# A nanobody against HypA, step by step

A tryptophan lay at the heart of this site, on a strand of the target, with a phenylalanine and a glutamate in a short helix nearby. The target was HypA from Anaerolineae, a nickel metallochaperone for hydrogenase maturation, and the binder was a 118-residue nanobody.

Target sequence: MQPIKARISQEINVAAVPTITVGTEFTVSLIKPVEGWSRCEGLPVYTVWNFEYELLERPRHQCTNSRCGAMFTLTEGDRCPVCTYPIKEVPRGNNNG

Starting nanobody: QVQLVESGGGLVQAGGSLRLSCVVSGSILNIEGMGWYRQAPGKQRELVAAIESNGNTHYVDSVKGRFTISKDNAKKTVYLQMNSLKPEDTADYFCNLRRRYRSAEPVWGQGTQVTVSS

In silico complex, binder last:
Amino acid sequence: MQPIKARISQEINVAAVPTITVGTEFTVSLIKPVEGWSRCEGLPVYTVWNFEYELLERPRHQCTNSRCGAMFTLTEGDRCPVCTYPIKEVPRGNNNG
Amino acid sequence: QVQLVESGGGLVQAGGSLRLSCVVSGSILNIEGMGWYRQAPGKQRELVAAIESNGNTHYVDSVKGRFTISKDNAKKTVYLQMNSLKPEDTADYFCNLRRRYRSAEPVWGQGTQVTVSS
Repeated sequence: MQPIKARISQEINVAAVPTITVGTEFTVSLIKPVEGWSRCEGLPVYTVWNFEYELLERPRHQCTNSRCGAMFTLTEGDRCPVCTYPIKEVPRGNNNG
Repeated sequence: QVQLVESGGGLVQAGGSLRLSCVVSGSILNIEGMGWYRQAPGKQRELVAAIESNGNTHYVDSVKGRFTISKDNAKKTVYLQMNSLKPEDTADYFCNLRRRYRSAEPVWGQGTQVTVSS
């Protein structure tokens, strides 16, 4: 999965890590719209709530399984990395993240 | 190993109230990164409310002002107080735990059914 640029829009205070401030840039790799959270990199946490950040880039692909709906960017393959269902391309300007 | 068990669901008339409970068992120090979710038949499971370790809360617009998420660390329990219930609130309700400084993978409960009659 390719990294997708993002920026913190709400301050994050969790146990055992320093405060993550609004405007902090990072990346997401796997966006779960149904569960409301995303796997992230470049922060001292493994995941963020989807309401804690805004995307700076759009994900290119989405899982077609309605129970999954995961969003990501693949360089190759046609299957969801979460549930193996077929994927579809995300239309330009559509951000469910 | 952490497990979640929901309770408090049932049948209620529109305008009524219910209180859901999510009891956390296993090796856990603090209630943090907890969310309540719901799924109506044939629909996606959606986030309803979330509570952070510091007590900060988040609600989706459709339940804001009617539902309240809270926690009791001593009882290892997270609650969802649901007031002014509507038929469109009918769903299976699930709790979810994410300890996001330790793991990307959440823990889910088995769910509790809420049915709101008109």

All structures and binding outcomes here were computer predictions, not measurements. Numbering runs sequentially along each chain, without an antibody scheme.

Initially, binder Leu47 and Ala50 rested against target Trp49 and Phe51, while CDR3 reached the strand and loop around target Tyr46. Each step changed the best binder so far, called the reference.

## S53L/H58W/S103R

Once S53L/H58W/S103R was introduced, the predicted interaction weakened sharply. Binder His58 had rested on target Phe51, while both serines only grazed the target. The larger side chains may have crowded the interface, but no reliable pose emerged to show it.

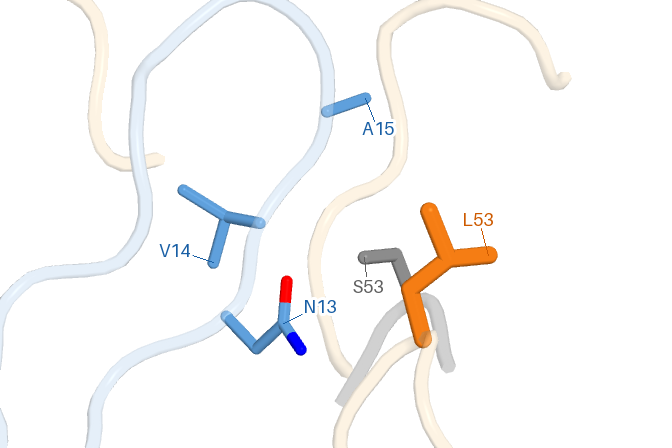
S53L near target Asn13, Val14 and Ala15, with the old side chain gray, the new one orange and target residues blue. Throughout, dashed lines are the polar contacts of just the one model drawn; only those that persist from model to model count as bonds in the text.

## E52Y/Y101I/P106D

With E52Y/Y101I/P106D, the binder was expected to bind less avidly. Binder Glu52 had hydrogen-bonded to target Trp49 while sitting near the like-charged target Glu52, and binder Tyr101 had touched target Ala16. Despite removing that charge conflict, the variant could not be placed with confidence.

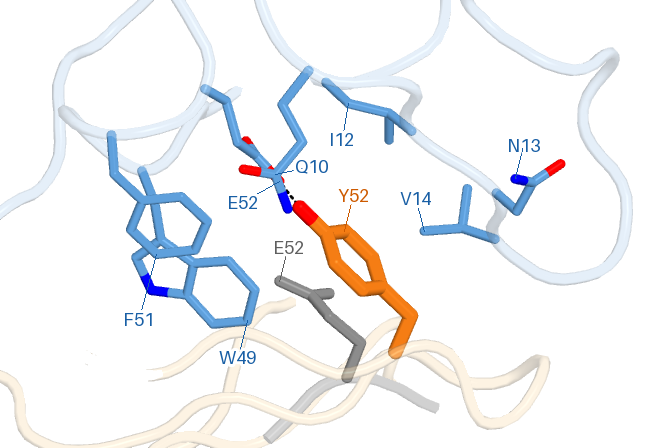
E52Y with target Trp49, Phe51 and Glu52.

## N54Y/R100Y/A104M

N54Y/R100Y/A104M made predicted binding much worse. Binder Arg100 had lain against target Val14, Val45 and Thr47 and formed a salt bridge with target Glu52, which tyrosine cannot do. Binder Asn54 had touched target Asn13. The new contacts remained uncertain.

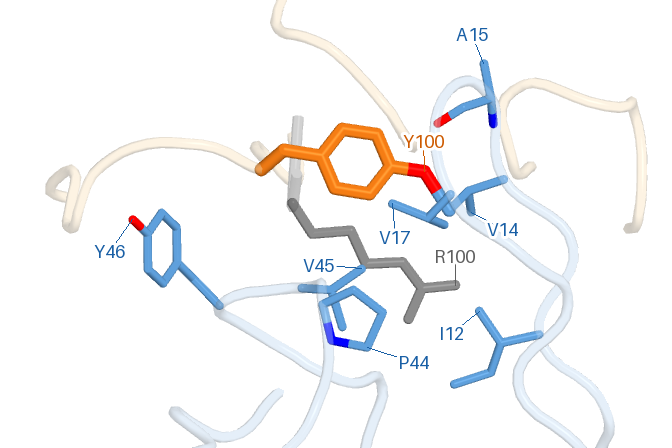
R100Y among target Val14, Val45 and Tyr46.

## R100Y/Y101I/P106D

After R100Y/Y101I/P106D, the modelled interaction weakened greatly. The Arg100 salt bridge was again given up, along with the ring of binder Tyr101 and the rigid Pro106. Without a dependable pose, their effects could not be separated.

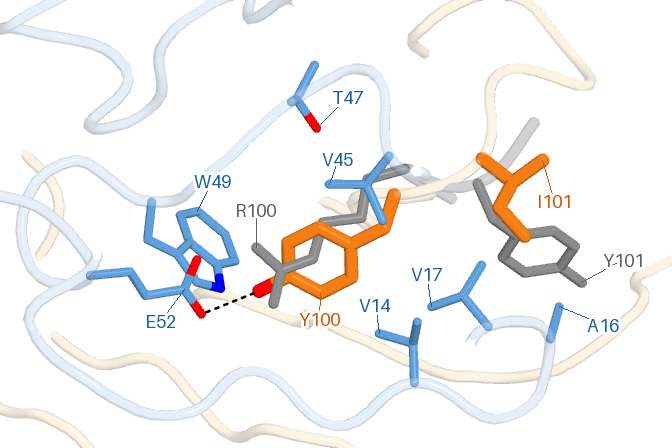
R100Y/Y101I near target Val14, Ala16 and Glu52.

## H58F/R98L/Y101F

With H58F/R98L/Y101F, predicted avidity for the target fell steeply, and the pose became uncertain. Binder Arg98 had lain against target Trp37 and Trp49 and hydrogen-bonded to target Thr47. Arginine suits tryptophan faces, and leucine offers neither its charge nor its reach.

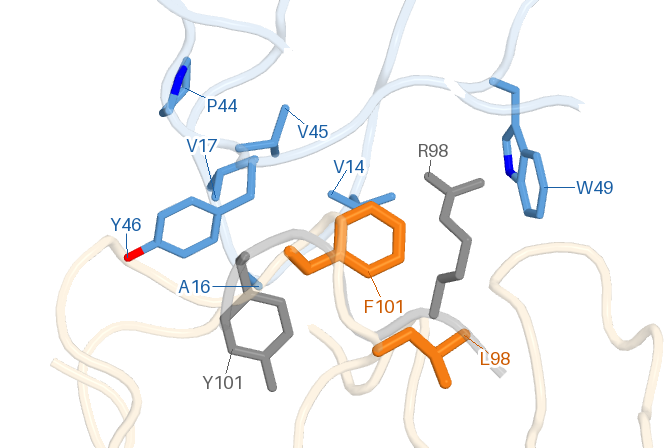
Y101F and R98L near target Val14, Ala16 and Trp49.

## S53W/R98I/Y101F

S53W/R98I/Y101F made computed binding worse. Isoleucine could not reproduce the side-chain hydrogen bond of binder Arg98, and tryptophan added bulk beside the target's Asn13 loop. No convincing complex showed which mattered.

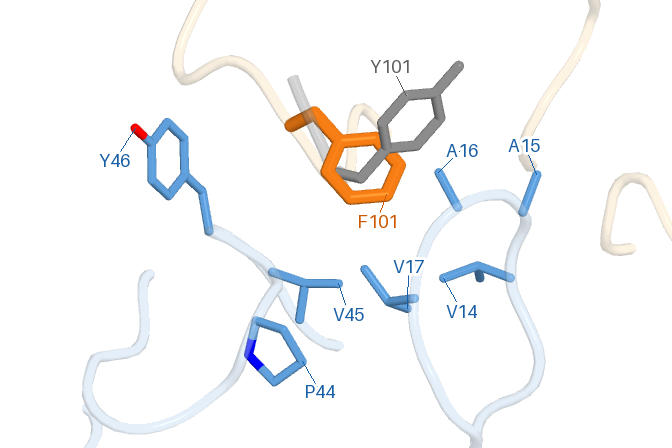
Y101F beside target Val14, Ala15 and Ala16.

## R100Y/Y101V/S103G

Once R100Y/Y101V/S103G was in place, the predicted interaction weakened markedly. Binder Ser103 had only brushed target Tyr46, so the lost Arg100 charge or the smaller residue 101 seemed likelier causes, though the pose was unresolved.

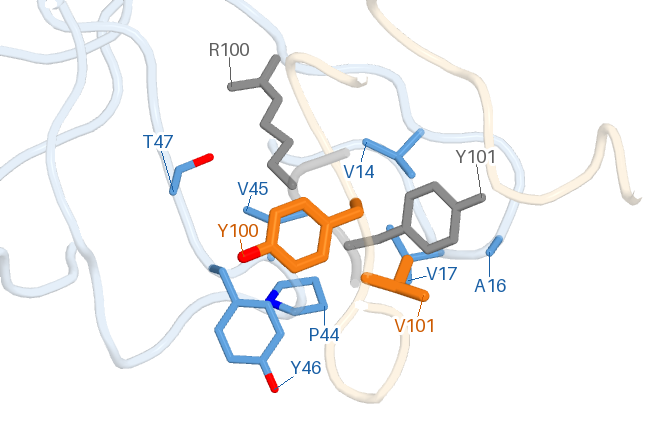
R100Y/Y101V near target Val14, Val45 and Tyr46.

## R100T/S103F/A104Y

With R100T/S103F/A104Y, the binder was expected to hold on far less well. Threonine was probably too short to reach target Glu52, and rings replaced small residues at the edge of target Tyr46. The model found no trustworthy arrangement.

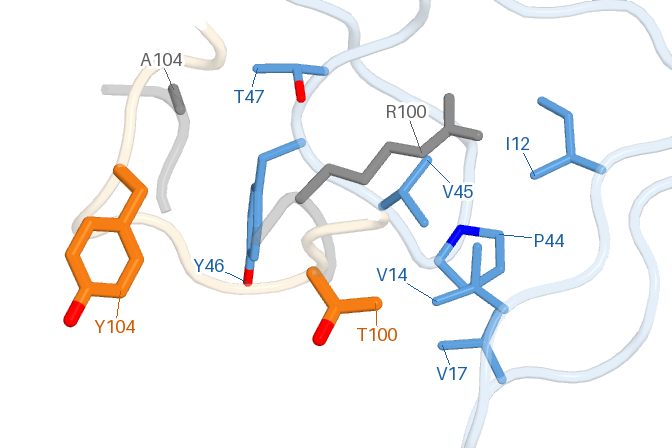
R100T and A104Y near target Val45, Tyr46 and Thr47.

## G35L/N54Q/R98L

G35L/N54Q/R98L left predicted binding far worse and the docking unclear. Besides removing binder Arg98, it put a side chain on Gly35, which had skimmed target Trp49 and may have had little room.

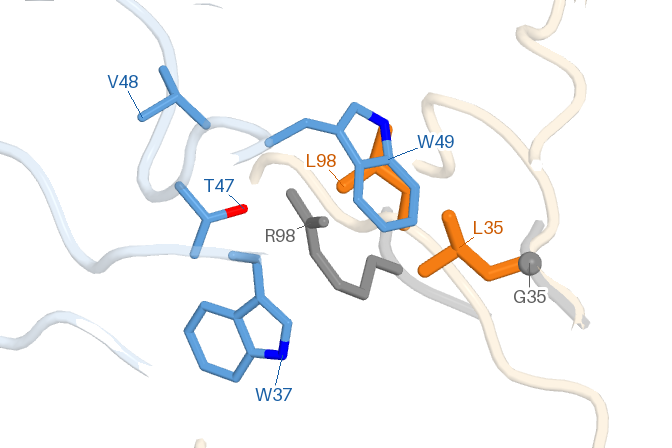
R98L and G35L, overlaid on the reference pose, near target Trp37 and Trp49.

## Y101P/R102Y/E105Q

After Y101P/R102Y/E105Q, the computed interaction weakened severely. These binder residues had contributed little beyond Tyr101 touching target Ala16. Proline may have distorted CDR3, but no firm pose supported that guess.

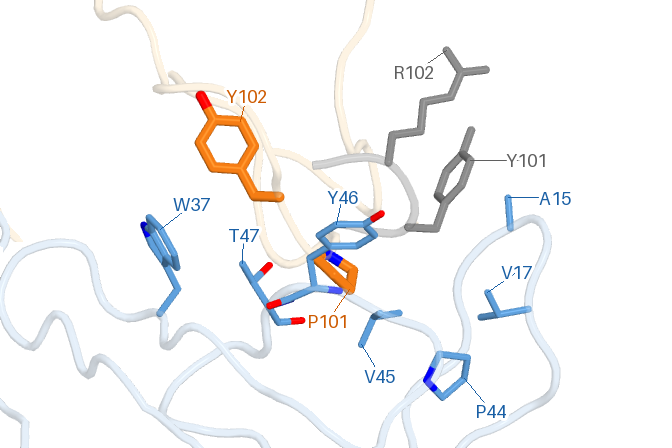
Y101P/R102Y, overlaid on the reference pose, near target Ala15, Val45 and Tyr46.

## G33D/R98G/R102K

With G33D/R98G/R102K, predicted binding dropped heavily, and the complex was poorly defined. Glycine erased the Arg98 side chain that had met both target tryptophans, while aspartate put a negative charge where binder Gly33 had grazed target Trp49.

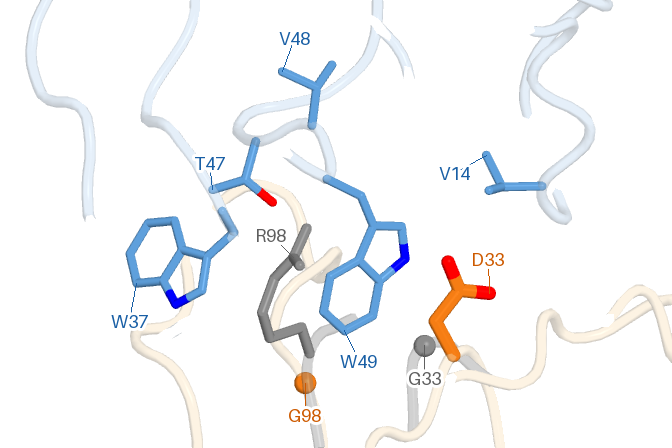
R98G and G33D, overlaid on the reference pose, near target Trp37, Thr47 and Trp49.

## E52K/H58Y/P106D

E52K/H58Y/P106D made predicted binding far better, and all three replacements entered the reference. Binder Lys52 formed a salt bridge with target Glu52, hydrogen-bonded to the backbone of target Glu11 and leaned on target Phe51. Binder Tyr58 kept the Phe51 contact, while Asp106 made no lasting one.

CDR1 also engaged, with binder Asn30 meeting target Ala15 and binder Glu32 bonding to the backbone of target Asn13, though binder Tyr101 left target Ala16. Turning repulsion into attraction was the most plausible cause, but no replacement was tested alone.

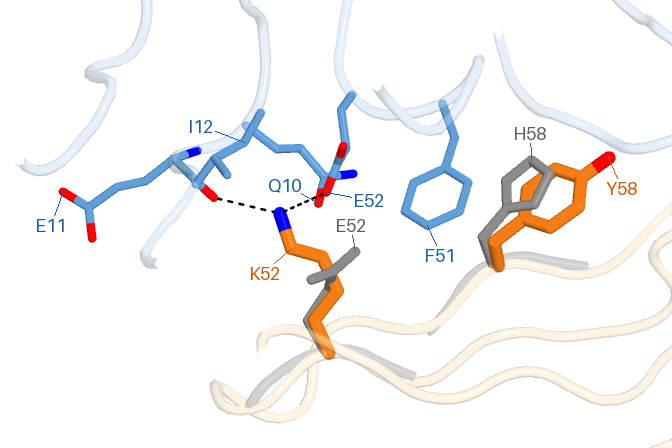
E52K/H58Y with target Glu11, Phe51 and Glu52, the old binder overlaid on the new pose.

## Y58H/R100Y/Y101I

Once Y58H/R100Y/Y101I was introduced, the predicted interaction weakened substantially. Binder Tyr100 traded the salt bridge for hydrogen bonds to target Trp49 and Glu52, and binder His58 still touched target Phe51. However, binder Ile101 lacked the old hydrogen bond to target Ala15, and CDR1 let go of target Asn13 and Ala15, which may have outweighed the gains.

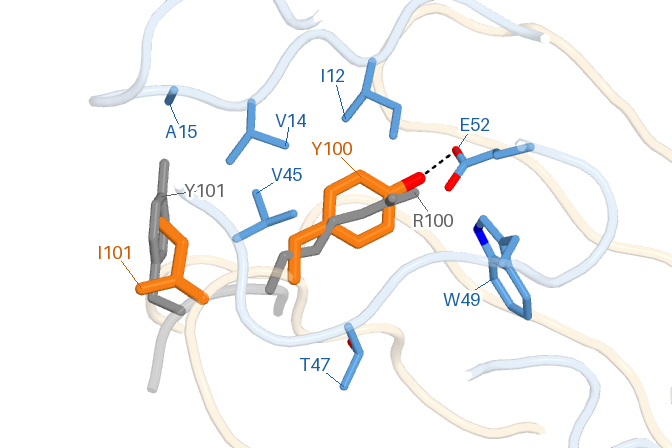
R100Y/Y101I with target Val14, Trp49 and Glu52.

## E32R/R98L/Y101R

With E32R/R98L/Y101R, the binder was expected to bind much less avidly and had no clear placement. Binder Glu32 and Tyr101 had both hydrogen-bonded to the backbone of the target's Asn13 loop, and Arg98 had covered the target tryptophans. All were disturbed at once.

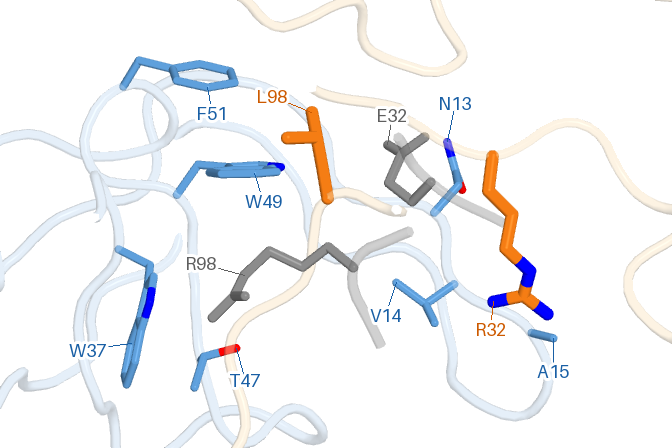
E32R and R98L, overlaid on the reference pose, near target Asn13, Trp37 and Trp49.

## E32N/K52E/Y58H

E32N/K52E/Y58H made modelled binding far worse. Binder Glu52 regained its bond to target Trp49 but again faced the negative target Glu52, and binder Asn32 only skimmed the loop that glutamate had gripped. Binder Leu47 also lost a backbone bond to target Val34, suggesting a wider loosening.

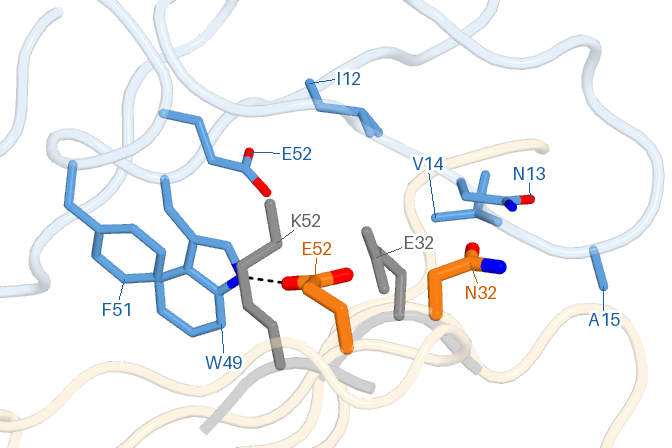
K52E and E32N near target Asn13, Trp49 and Glu52.

## N56K/R100K/Y101Q

After N56K/R100K/Y101Q, the predicted interaction weakened sharply. Binder Lys56 reached target Gln10, but Lys100 retained only target Val14, losing the salt bridge and the backbone bond to target Tyr46. Binder Gln101 slipped off target Val14 and Ala15. Keeping the charge apparently did not keep CDR3 seated.

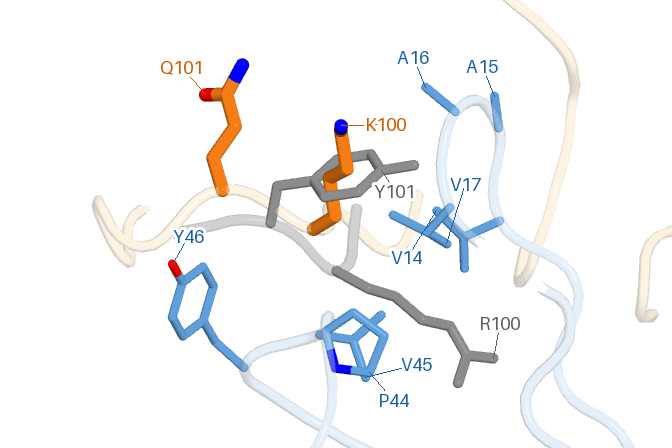
R100K/Y101Q near target Val14, Val45 and Tyr46.

## K52T/Y58F/R100K

With K52T/Y58F/R100K, computed binding was much poorer. This time binder Lys100 kept the salt bridge and backbone bond, and binder Thr52 and Phe58 both touched target Phe51. But threonine lacked lysine's links to target Glu11 and Glu52, and CDR1 again released target Asn13 and Ala15, both plausible costs.

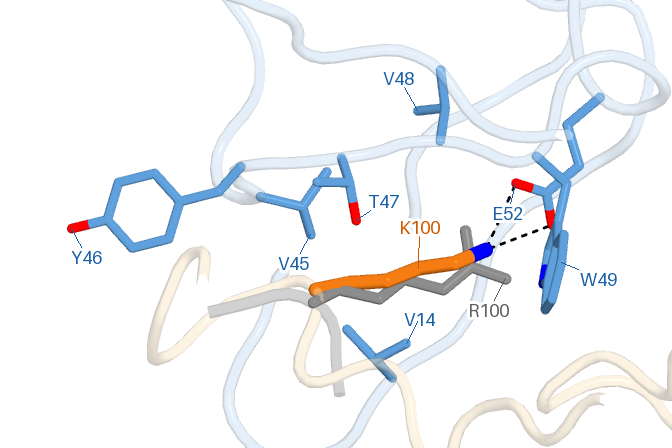
R100K near target Val45, Tyr46 and Glu52.

## R100Y/Y101I/S103G

R100Y/Y101I/S103G made predicted binding better, and all three were carried forward. Binder Tyr100 nestled against target Ile12, Val14 and Val45, hydrogen-bonded to target Glu52 and paired its backbone with target Tyr46 and Thr47. Binder Ile101 touched only lightly, and Gly103 made no steady contact. Binder Tyr37 gained a hydrogen bond to target Trp49, while Arg98 left target Trp37 and bonded to the Thr47 backbone.

Tyrosine at 100 had appeared only in losing variants before, so context seemed decisive. Here binder Lys52 supplied the salt bridge and CDR1 stayed attached. The variant differed from Y58H/R100Y/Y101I only in having Tyr58 and Gly103, so one or both accounted for that gap.

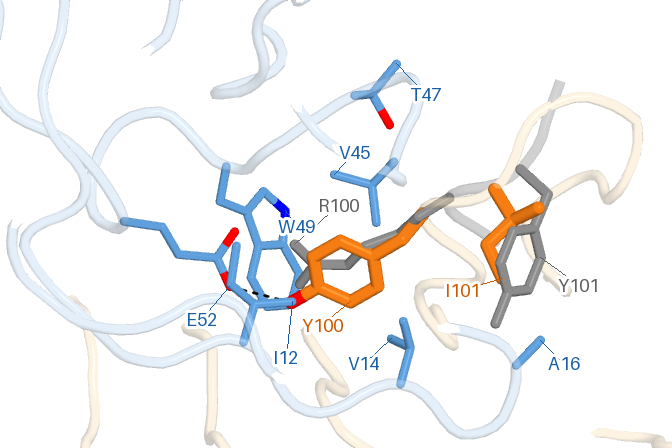
R100Y/Y101I with target Ile12, Val14, Val45 and Glu52.

## K52R/N56Y/Y58L

Once K52R/N56Y/Y58L was introduced, the predicted interaction weakened greatly, leaving no credible pose. Arginine kept the charge of binder Lys52 but was bulkier, leucine removed the ring facing target Phe51, and tyrosine enlarged a residue near target Gln10. Any of these could have been responsible.

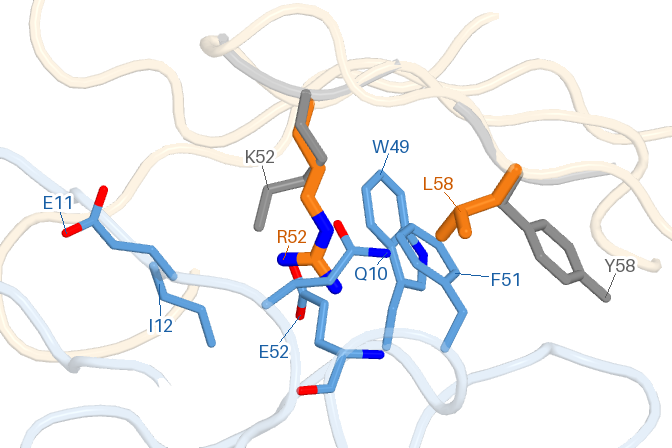
K52R and Y58L, overlaid on the reference pose, near target Glu11, Phe51 and Glu52.

## What this target wants

The best design carried E52K/H58Y/R100Y/Y101I/S103G/P106D. It had a confidently modelled interface and was predicted to bind far better than the start.

Final nanobody: QVQLVESGGGLVQAGGSLRLSCVVSGSILNIEGMGWYRQAPGKQRELVAAIKSNGNTYYVDSVKGRFTISKDNAKKTVYLQMNSLKPEDTADYFCNLRRYIRGAEDVWGQGTQVTVSS

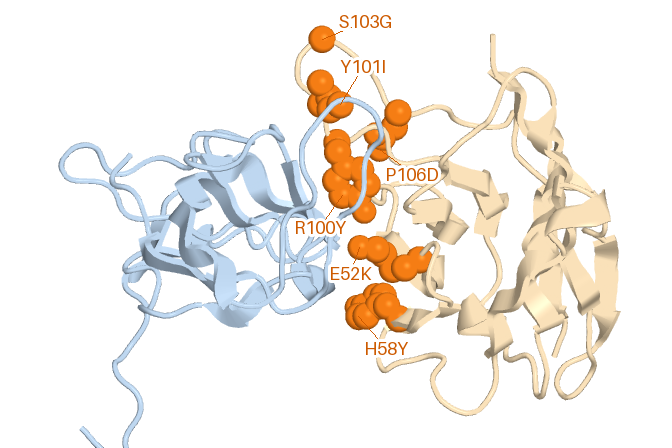
The final complex, target pale blue and binder pale orange, with side chains that differ from the start as orange spheres.

The predictions favored a positive partner for target Glu52, best supplied by lysine at binder position 52, with tyrosine at 58 against target Phe51. In that setting, and alongside Ile101 and Gly103, they favored tyrosine at binder position 100, whose ring suited the hydrophobic patch of target Ile12, Val14 and Val45 while its hydroxyl could reach target Glu52.

They also favored keeping binder Tyr37, Leu47, Ala50 and Arg98 around target Trp49, and binder Asn30 and Glu32 on the target's Asn13 loop. Every variant lacking Arg98 lost its pose. The computed results argued against an acid at binder position 52, lysine or threonine at 100, and added bulk at 35 or 53. Because replacements always came in groups, these preferences describe combinations more securely than single residues.